# Reading an antibody interface on YfiA

The surface this antibody covered in its models centred on a glutamate-rich helix, together with the loop leading into it, a neighbouring hydrophobic patch and part of an acidic tail. It belongs to YfiA, a bacterial ribosome-associated cold shock response protein.

Target sequence: MLKITSKQLEVTAPIRERIESRFEKLSRHDVQLINPHVIITEEKPGFKIEASVGIPNGELFAQAKHDNLYAAITAMGQKLEKQLNRLTHKPEAQRFASIDHSEEAINVEEDYEEEDAA

Starting antibody Fv: VH: QVQLVQSGAEVKKPGSSVKVSCKASGYTFTRFQISWVRQAPGQGLEYLGYINPLFGTTNYNDKFKGRVTITADKSTSTAYMELSSLRSEDTAVYYCARDANSQSPDGLDVWGQGTMVTVSS VL: DVVMTQSPLSLPVTLGQPASISCRSSQSLLQLDEDDYLYWFQQRPGQSPRRLIYKVSNRSSGVPDRFSGSGSGTDFTLKISRVEAEDVGVYYCMQGFLLPYTFGQGTKLEIK

Computed backbone of the complex, before any changes:
Amino acid sequence: MLKITSKQLEVTAPIRERIESRFEKLSRHDVQLINPHVIITEEKPGFKIEASVGIPNGELFAQAKHDNLYAAITAMGQKLEKQLNRLTHKPEAQRFASIDHSEEAINVEEDYEEEDAA
Amino acid sequence: QVQLVQSGAEVKKPGSSVKVSCKASGYTFTRFQISWVRQAPGQGLEYLGYINPLFGTTNYNDKFKGRVTITADKSTSTAYMELSSLRSEDTAVYYCARDANSQSPDGLDVWGQGTMVTVSS
Amino acid sequence: DVVMTQSPLSLPVTLGQPASISCRSSQSLLQLDEDDYLYWFQQRPGQSPRRLIYKVSNRSSGVPDRFSGSGSGTDFTLKISRVEAEDVGVYYCMQGFLLPYTFGQGTKLEIK
């Protein structure tokens, strides 16, 4: 169950849906998400988003600040995805087969697109 | 093609329950909420609540809280709405509608064909 | 709950003439991202509702450009520039800002 806690800011339907969408994207990585929790803090100026979620082999944390709440939500989601991608793209044997370590797999963020009406 | 197909019309007696199904196709079921809306004969639209199929999270309109249960089965891409303790005032067409759960345009963008539920003694 | 008030409730129109429907909310629908969460639906006789307009002014796919939406905050308008026979039906505004979502009473458009 995804929990959203907000200080002073009313969590409207659009805010909740944007947050849920970021965790839906995270769920596509075939990893169990355990007790995801998001904390929204209104700062003057701007917003701080804090997120935590458990996974079978650890925990992911992300924090993002931005003057625009939706941008902060997007940044938080991206940071969680990058952390998860790093945990799932570290095959030690395959990396050692490459002479040039600087060519290690690049984590590509494919889920940033916003869709138009269906 | 995105589509919501509902179960057929029902005639019920007061005090009983009804469960309406809503089968989704043409999109990834867990990426969108399913909302339920009803319309009594000759009347306007009234929101019942929603389910997020991914997390199983629900929200019910307080007018119906305690009598409405909304569920989803991810394996069959089907949502259900159950209304208990039926009264004659519950006679209506019941619609399911897809609600955005992403940065896509939101709102109730695709509607089922509706299910007539008639409550009569 | 956010109260949505439509006017008029009955709208007889001559074919080819413009039509205008007003919708007012009991509180602002404007989110911090500067979008207003106001929607318009059309229900033709015997059919399910169909989303016409989302977030005030964005036409849904397949909706003719004679339909347009405008407004902000608490006051919103749906306009049909030239009414056609197929436009007969009931029009509803809805707010998608706070749960539960709520609809206006409906405006019945008829050809006179």

Residues are numbered sequentially along each chain. All structures and outcomes here are computed predictions, and real binding may differ. Each variant was built from, and compared with, the working design, meaning the best one up to that point.

## The heavy-chain loops along the helix

Heavy-chain S104D changed a CDR-H3 serine that had no consistent contact with YfiA. Predicted binding was reduced, and the antibody could not be placed reliably. An added negative charge may have been unwelcome near so acidic a target, though no contacts were available to support that idea.

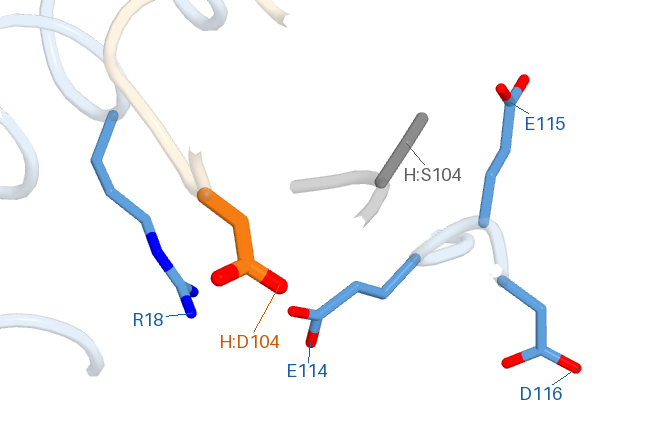
Heavy-chain S104D is overlaid on the earlier design's pose, with the old side chain gray, the new one orange, and target R18, E114, E115 and D116 blue. Each close-up shows one of several predicted models, with close polar atoms joined by dashes; only those that persist from model to model count as bonds in the text.

In CDR-H2, heavy-chain Y50E replaced a tyrosine that hydrogen-bonded to target R16. Computed binding went down sharply, and the binding geometry became uncertain. Glutamate can pair with arginine in principle, but it probably could not replace the reach and bulk of the ring.

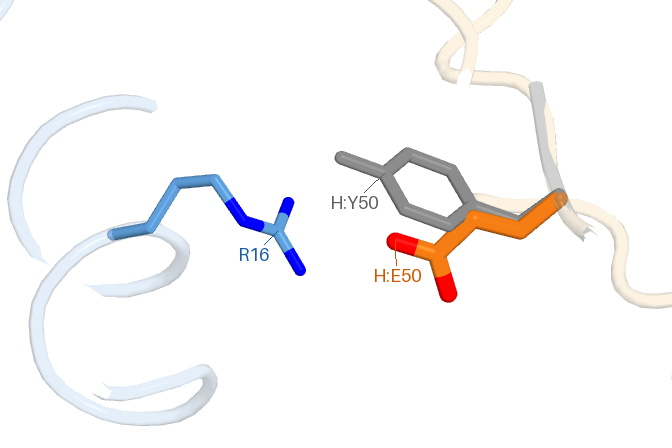
Heavy-chain Y50E is overlaid on the earlier design's pose beside target R16.

Heavy-chain N101H altered a CDR-H3 asparagine that grazed target E17, E20 and S21. Predicted binding was essentially unchanged. Histidine made no lasting contact, suggesting that those light touches had contributed little.

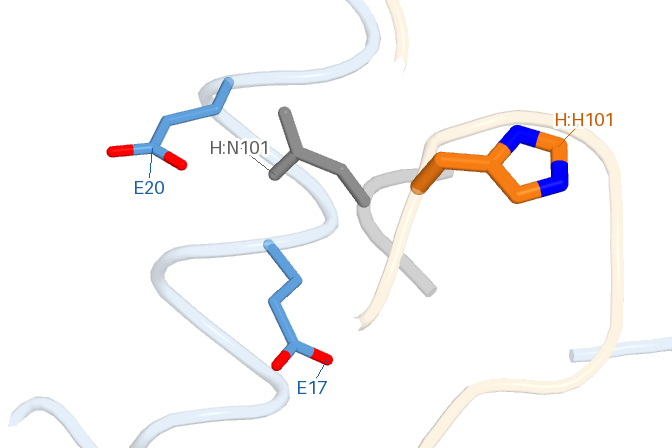
Heavy-chain N101H is shown with target E17 and E20.

Heavy-chain R31V removed a CDR-H1 arginine that formed salt bridges with target E24 and E115, while lying near the like-charged R28. This variant was expected to be a weaker binder. No dependable arrangement of the complex emerged, plausibly because valine could not supply the lost charge pairing.

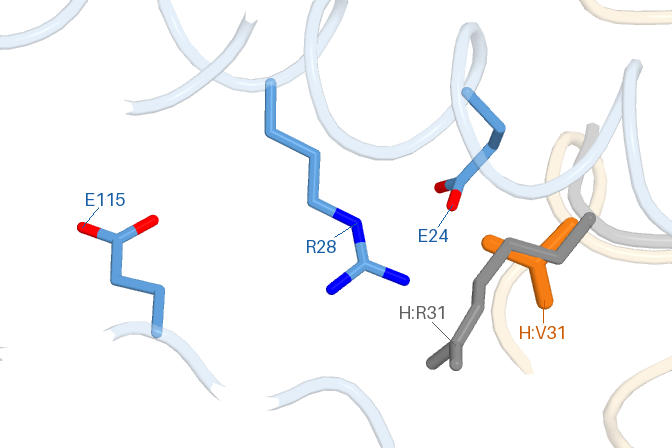
Heavy-chain R31V is shown with target E24, R28 and E115.

Back in CDR-H3, heavy-chain Q103H replaced a glutamine that hydrogen-bonded to target S21 and rested against E114. Computed binding stayed about level. Histidine leaned on target Y112 instead, apparently an even trade, and the starting antibody remained the working design.

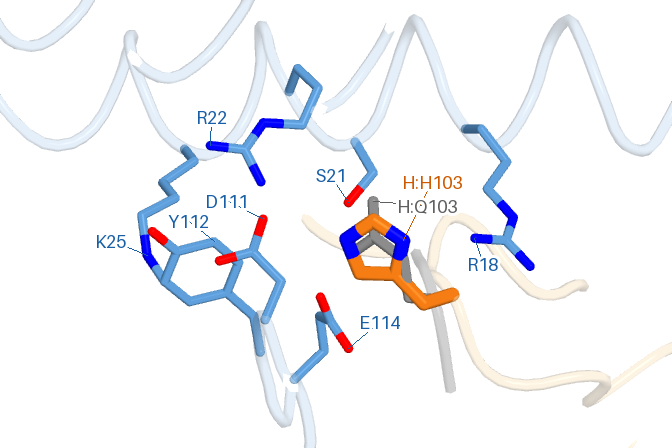
Heavy-chain Q103H is shown among target residues including S21, Y112 and E114.

## CDR-L3 and CDR-H3 at the first turns of the helix

Light-chain F97L changed a CDR-L3 phenylalanine that lay against target T12 and shared a backbone hydrogen bond with A13. Predicted binding was much stronger, and the mutation was carried forward. Leucine kept both contacts and also reached target P14, while light-chain E34 met target Y70. The smaller, branched side chain may have fitted more easily against the start of the helix.

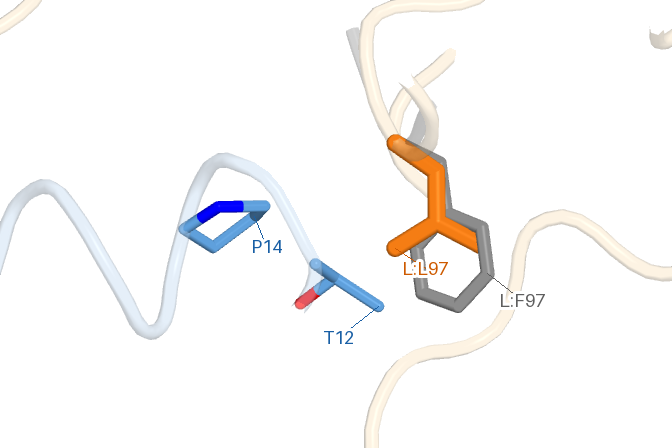
Light-chain F97L is shown with target T12 and P14.

Heavy-chain N101G removed a side chain that now only brushed target E17. Predicted binding improved, and glycine joined the working design. It made only glancing contacts itself, but its neighbour, heavy-chain S102, gained hydrogen bonds to target S21 and E24. Since histidine had made no difference here, glycine's backbone freedom probably helped the loop settle against the helix.

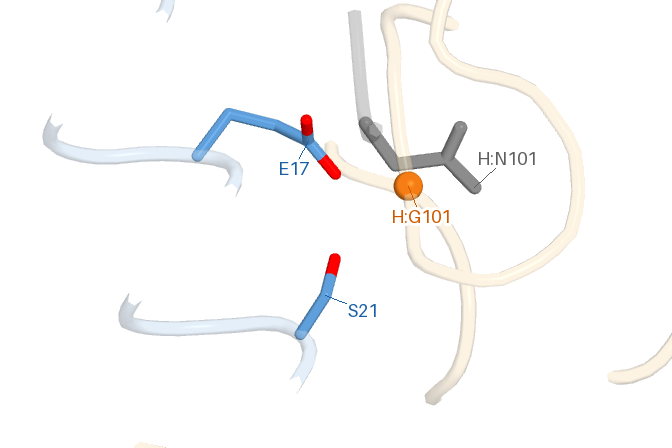
Heavy-chain N101G is shown with target E17 and S21.

Heavy-chain G101E/light-chain Y101S changed that glycine, which skimmed target E17, S21 and Y112, along with a CDR-L3 tyrosine resting on target A13. Computed binding fell steeply. Neither new residue held a contact, and heavy-chain S102 lost its backbone hydrogen bond to target S21. A stiffer loop, an acid near target E17 or the missing ring could each have contributed.

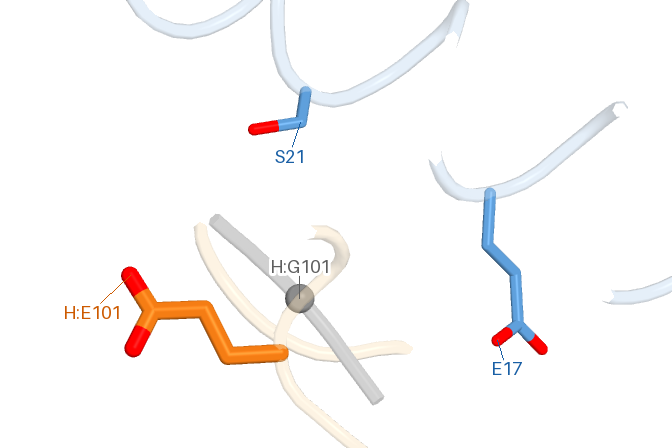
Heavy-chain G101E is shown with target E17 and S21.

## CDR-L1 and CDR-H1 on either side of the site

Light-chain Q31D/D35K altered CDR-L1, where the glutamine hydrogen-bonded to target T12 and touched I15 and Y70, and the aspartate had no regular partner. The variant was expected to be a stronger binder, and both mutations were kept. Light-chain D31 hydrogen-bonded to both target T12 and Y70, while light-chain K35 made no steady contact. A carboxylate accepting bonds from these hydroxyl groups is an appealing explanation, although neither mutation was tested alone.

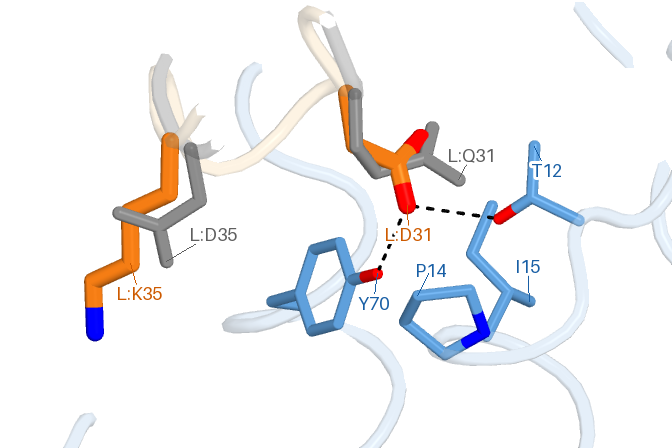
Light-chain Q31D/D35K is shown with target T12, P14, I15 and Y70.

Heavy-chain R31S/light-chain D31K replaced both the arginine paired with target E24 and the aspartate bonded to target T12 and Y70. Predicted binding was far weaker. The antibody shifted, serine offered target E24 a hydrogen bond in place of a salt bridge, and lysine found no stable partner. Disturbing both sides of the site likely mattered, but their shares could not be separated.

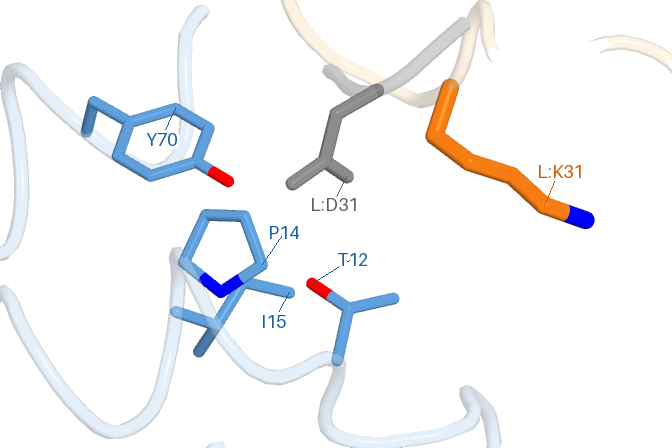
Light-chain D31K is shown with target T12, P14, I15 and Y70.

Heavy-chain Q33D changed a CDR-H1 glutamine that hydrogen-bonded to target E20. Computed binding dropped a long way, leaving no trustworthy model of the complex. An amide can donate a hydrogen bond to glutamate, whereas aspartate would probably repel it.

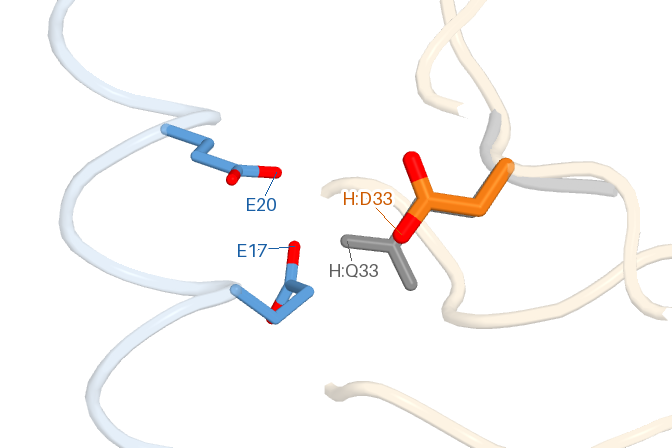
Heavy-chain Q33D is overlaid on the earlier design's pose beside target E17 and E20.

Earlier in the same loop, heavy-chain G26Y put a ring on a position with no persistent target contact. Predicted binding barely moved, and the mutation was left behind. Tyrosine reached target A118, and heavy-chain Q103 gained a hydrogen bond to target D116. Contacts with the tip of a presumably mobile tail may be worth little.

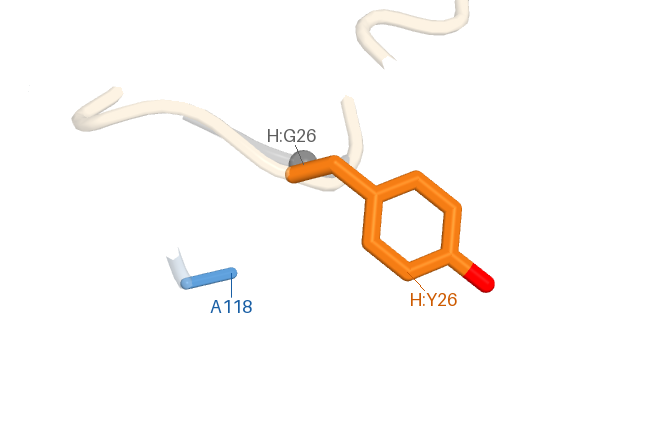
Heavy-chain G26Y is shown with target A118.

Heavy-chain R31E reversed the charge of the arginine lying against target E24 and R28. Predicted binding was reduced. Glutamate formed a salt bridge with target R28 but faced the like charge of E24, and heavy-chain R98 lost its salt bridge to target E115. Together with the valine result, this suggested that complementing the target's acids mattered more than pairing with its arginine.

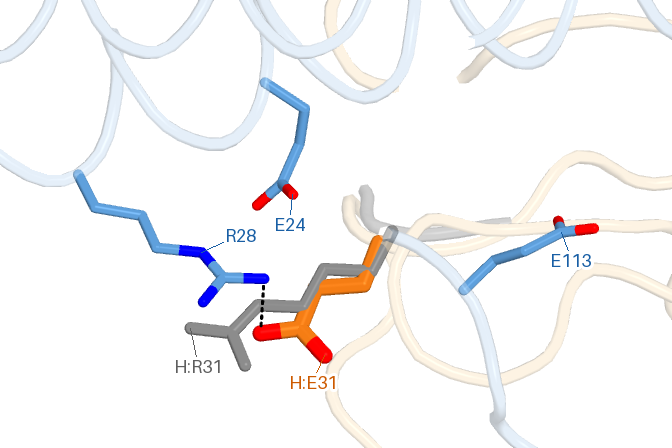
Heavy-chain R31E is shown with target E24, R28 and E113.

Light-chain D31M exchanged the aspartate bonded to target T12 and Y70 for a hydrophobic side chain. Computed binding went down. Methionine nestled against target P14, I15 and Y70 but made neither hydrogen bond, implying that polar recognition counted for more here than nonpolar contact.

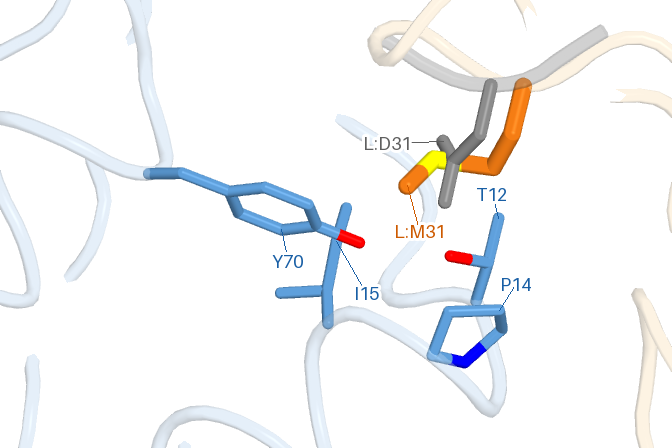
Light-chain D31M is shown with target T12, P14, I15 and Y70.

## The far end of the helix and the hydrophobic patch

Heavy-chain R31T/S102P changed the arginine paired with target E24 and a serine that hydrogen-bonded, through side chain or backbone, to target S21, E24, R28 and E113. The result was expected to be a much weaker binder. Threonine scarcely reached target E24, and proline simply rested against it. Proline lacks both a hydroxyl and a backbone NH, so it may have compounded the loss of the salt bridge.

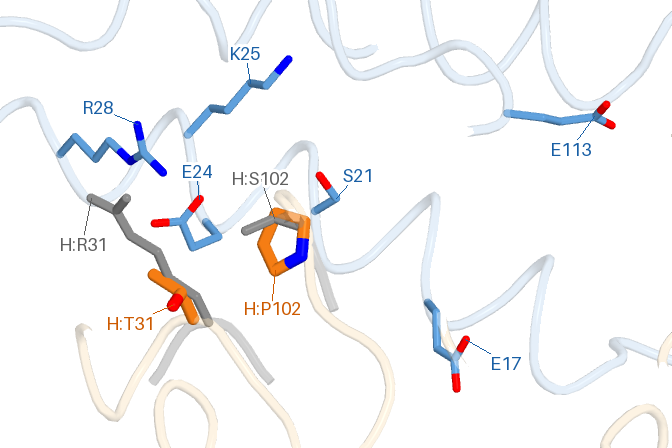
Heavy-chain R31T/S102P is shown with target residues including S21, E24, R28 and E113.

Light-chain L32F enlarged a CDR-L1 leucine that sat against target L9, F47 and L69. Predicted binding was about the same, so leucine stayed. Phenylalanine kept those contacts and added target I15 and Y70, while light-chain Y37 gained a hydrogen bond to target Y70. The contacts did not explain why this brought no benefit.

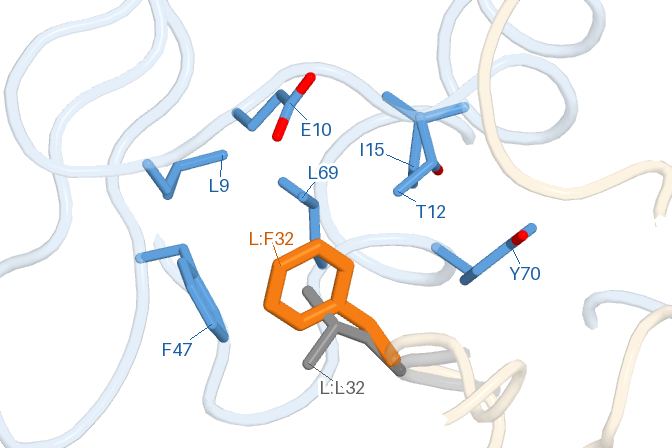
Light-chain L32F is shown with target residues including L9, I15, F47, L69 and Y70.

Heavy-chain Q103Y/light-chain Y37S replaced a glutamine now touching target E115 and a CDR-L1 tyrosine lying on target P14. Computed binding declined. The new tyrosine contacted target R28, E113 and E114, but the serine hardly reached P14, and light-chain D31 lost its hydrogen bond to target T12. Losses at the start of the helix may have outweighed gains near the tail, though the pair left this unresolved.

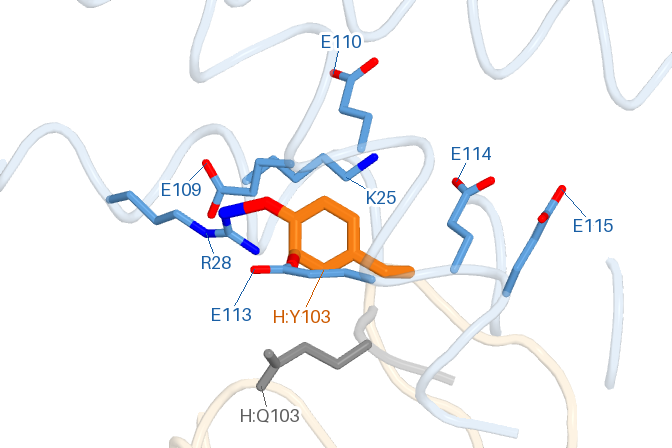
Heavy-chain Q103Y is shown with target residues including R28, E113, E114 and E115.

## The interface as a whole

The best design carried heavy-chain N101G and light-chain Q31D/D35K/F97L, and its predicted binding was far stronger than that of the starting antibody, with a confidently modelled interface.

Final sequence: VH: QVQLVQSGAEVKKPGSSVKVSCKASGYTFTRFQISWVRQAPGQGLEYLGYINPLFGTTNYNDKFKGRVTITADKSTSTAYMELSSLRSEDTAVYYCARDAGSQSPDGLDVWGQGTMVTVSS VL: DVVMTQSPLSLPVTLGQPASISCRSSQSLLDLDEKDYLYWFQQRPGQSPRRLIYKVSNRSSGVPDRFSGSGSGTDFTLKISRVEAEDVGVYYCMQGLLLPYTFGQGTKLEIK

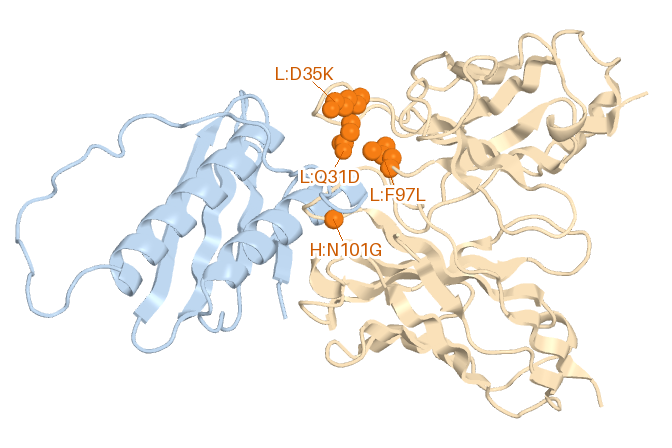
The final complex is shown with YfiA pale blue, the antibody pale orange, and side chains that differ from the start as orange spheres.

Along the helix, the predictions favor partners for the target's glutamates: a positive charge at heavy-chain 31 for target E24, and a neutral hydrogen-bond donor at heavy-chain 33 for target E20. They also favor tyrosine over glutamate at heavy-chain 50, and a flexible glycine at heavy-chain 101 beside a hydrogen-bonding serine at 102.

Around the start of the helix, they favor leucine over phenylalanine at light-chain 97 and a short acceptor such as aspartate at light-chain 31, facing target T12 and Y70. Either leucine or phenylalanine at light-chain 32 suits the hydrophobic patch. Light-chain Y37 and Y101, against target P14 and A13, appear worth keeping, although that evidence came only from paired mutations.

The predictions argue against new acids at the heavy-chain positions tested, and against trading well-placed polar bonds for hydrophobic contact. Extra contact alone, whether at the tail or on the hydrophobic patch, was not enough to raise computed binding.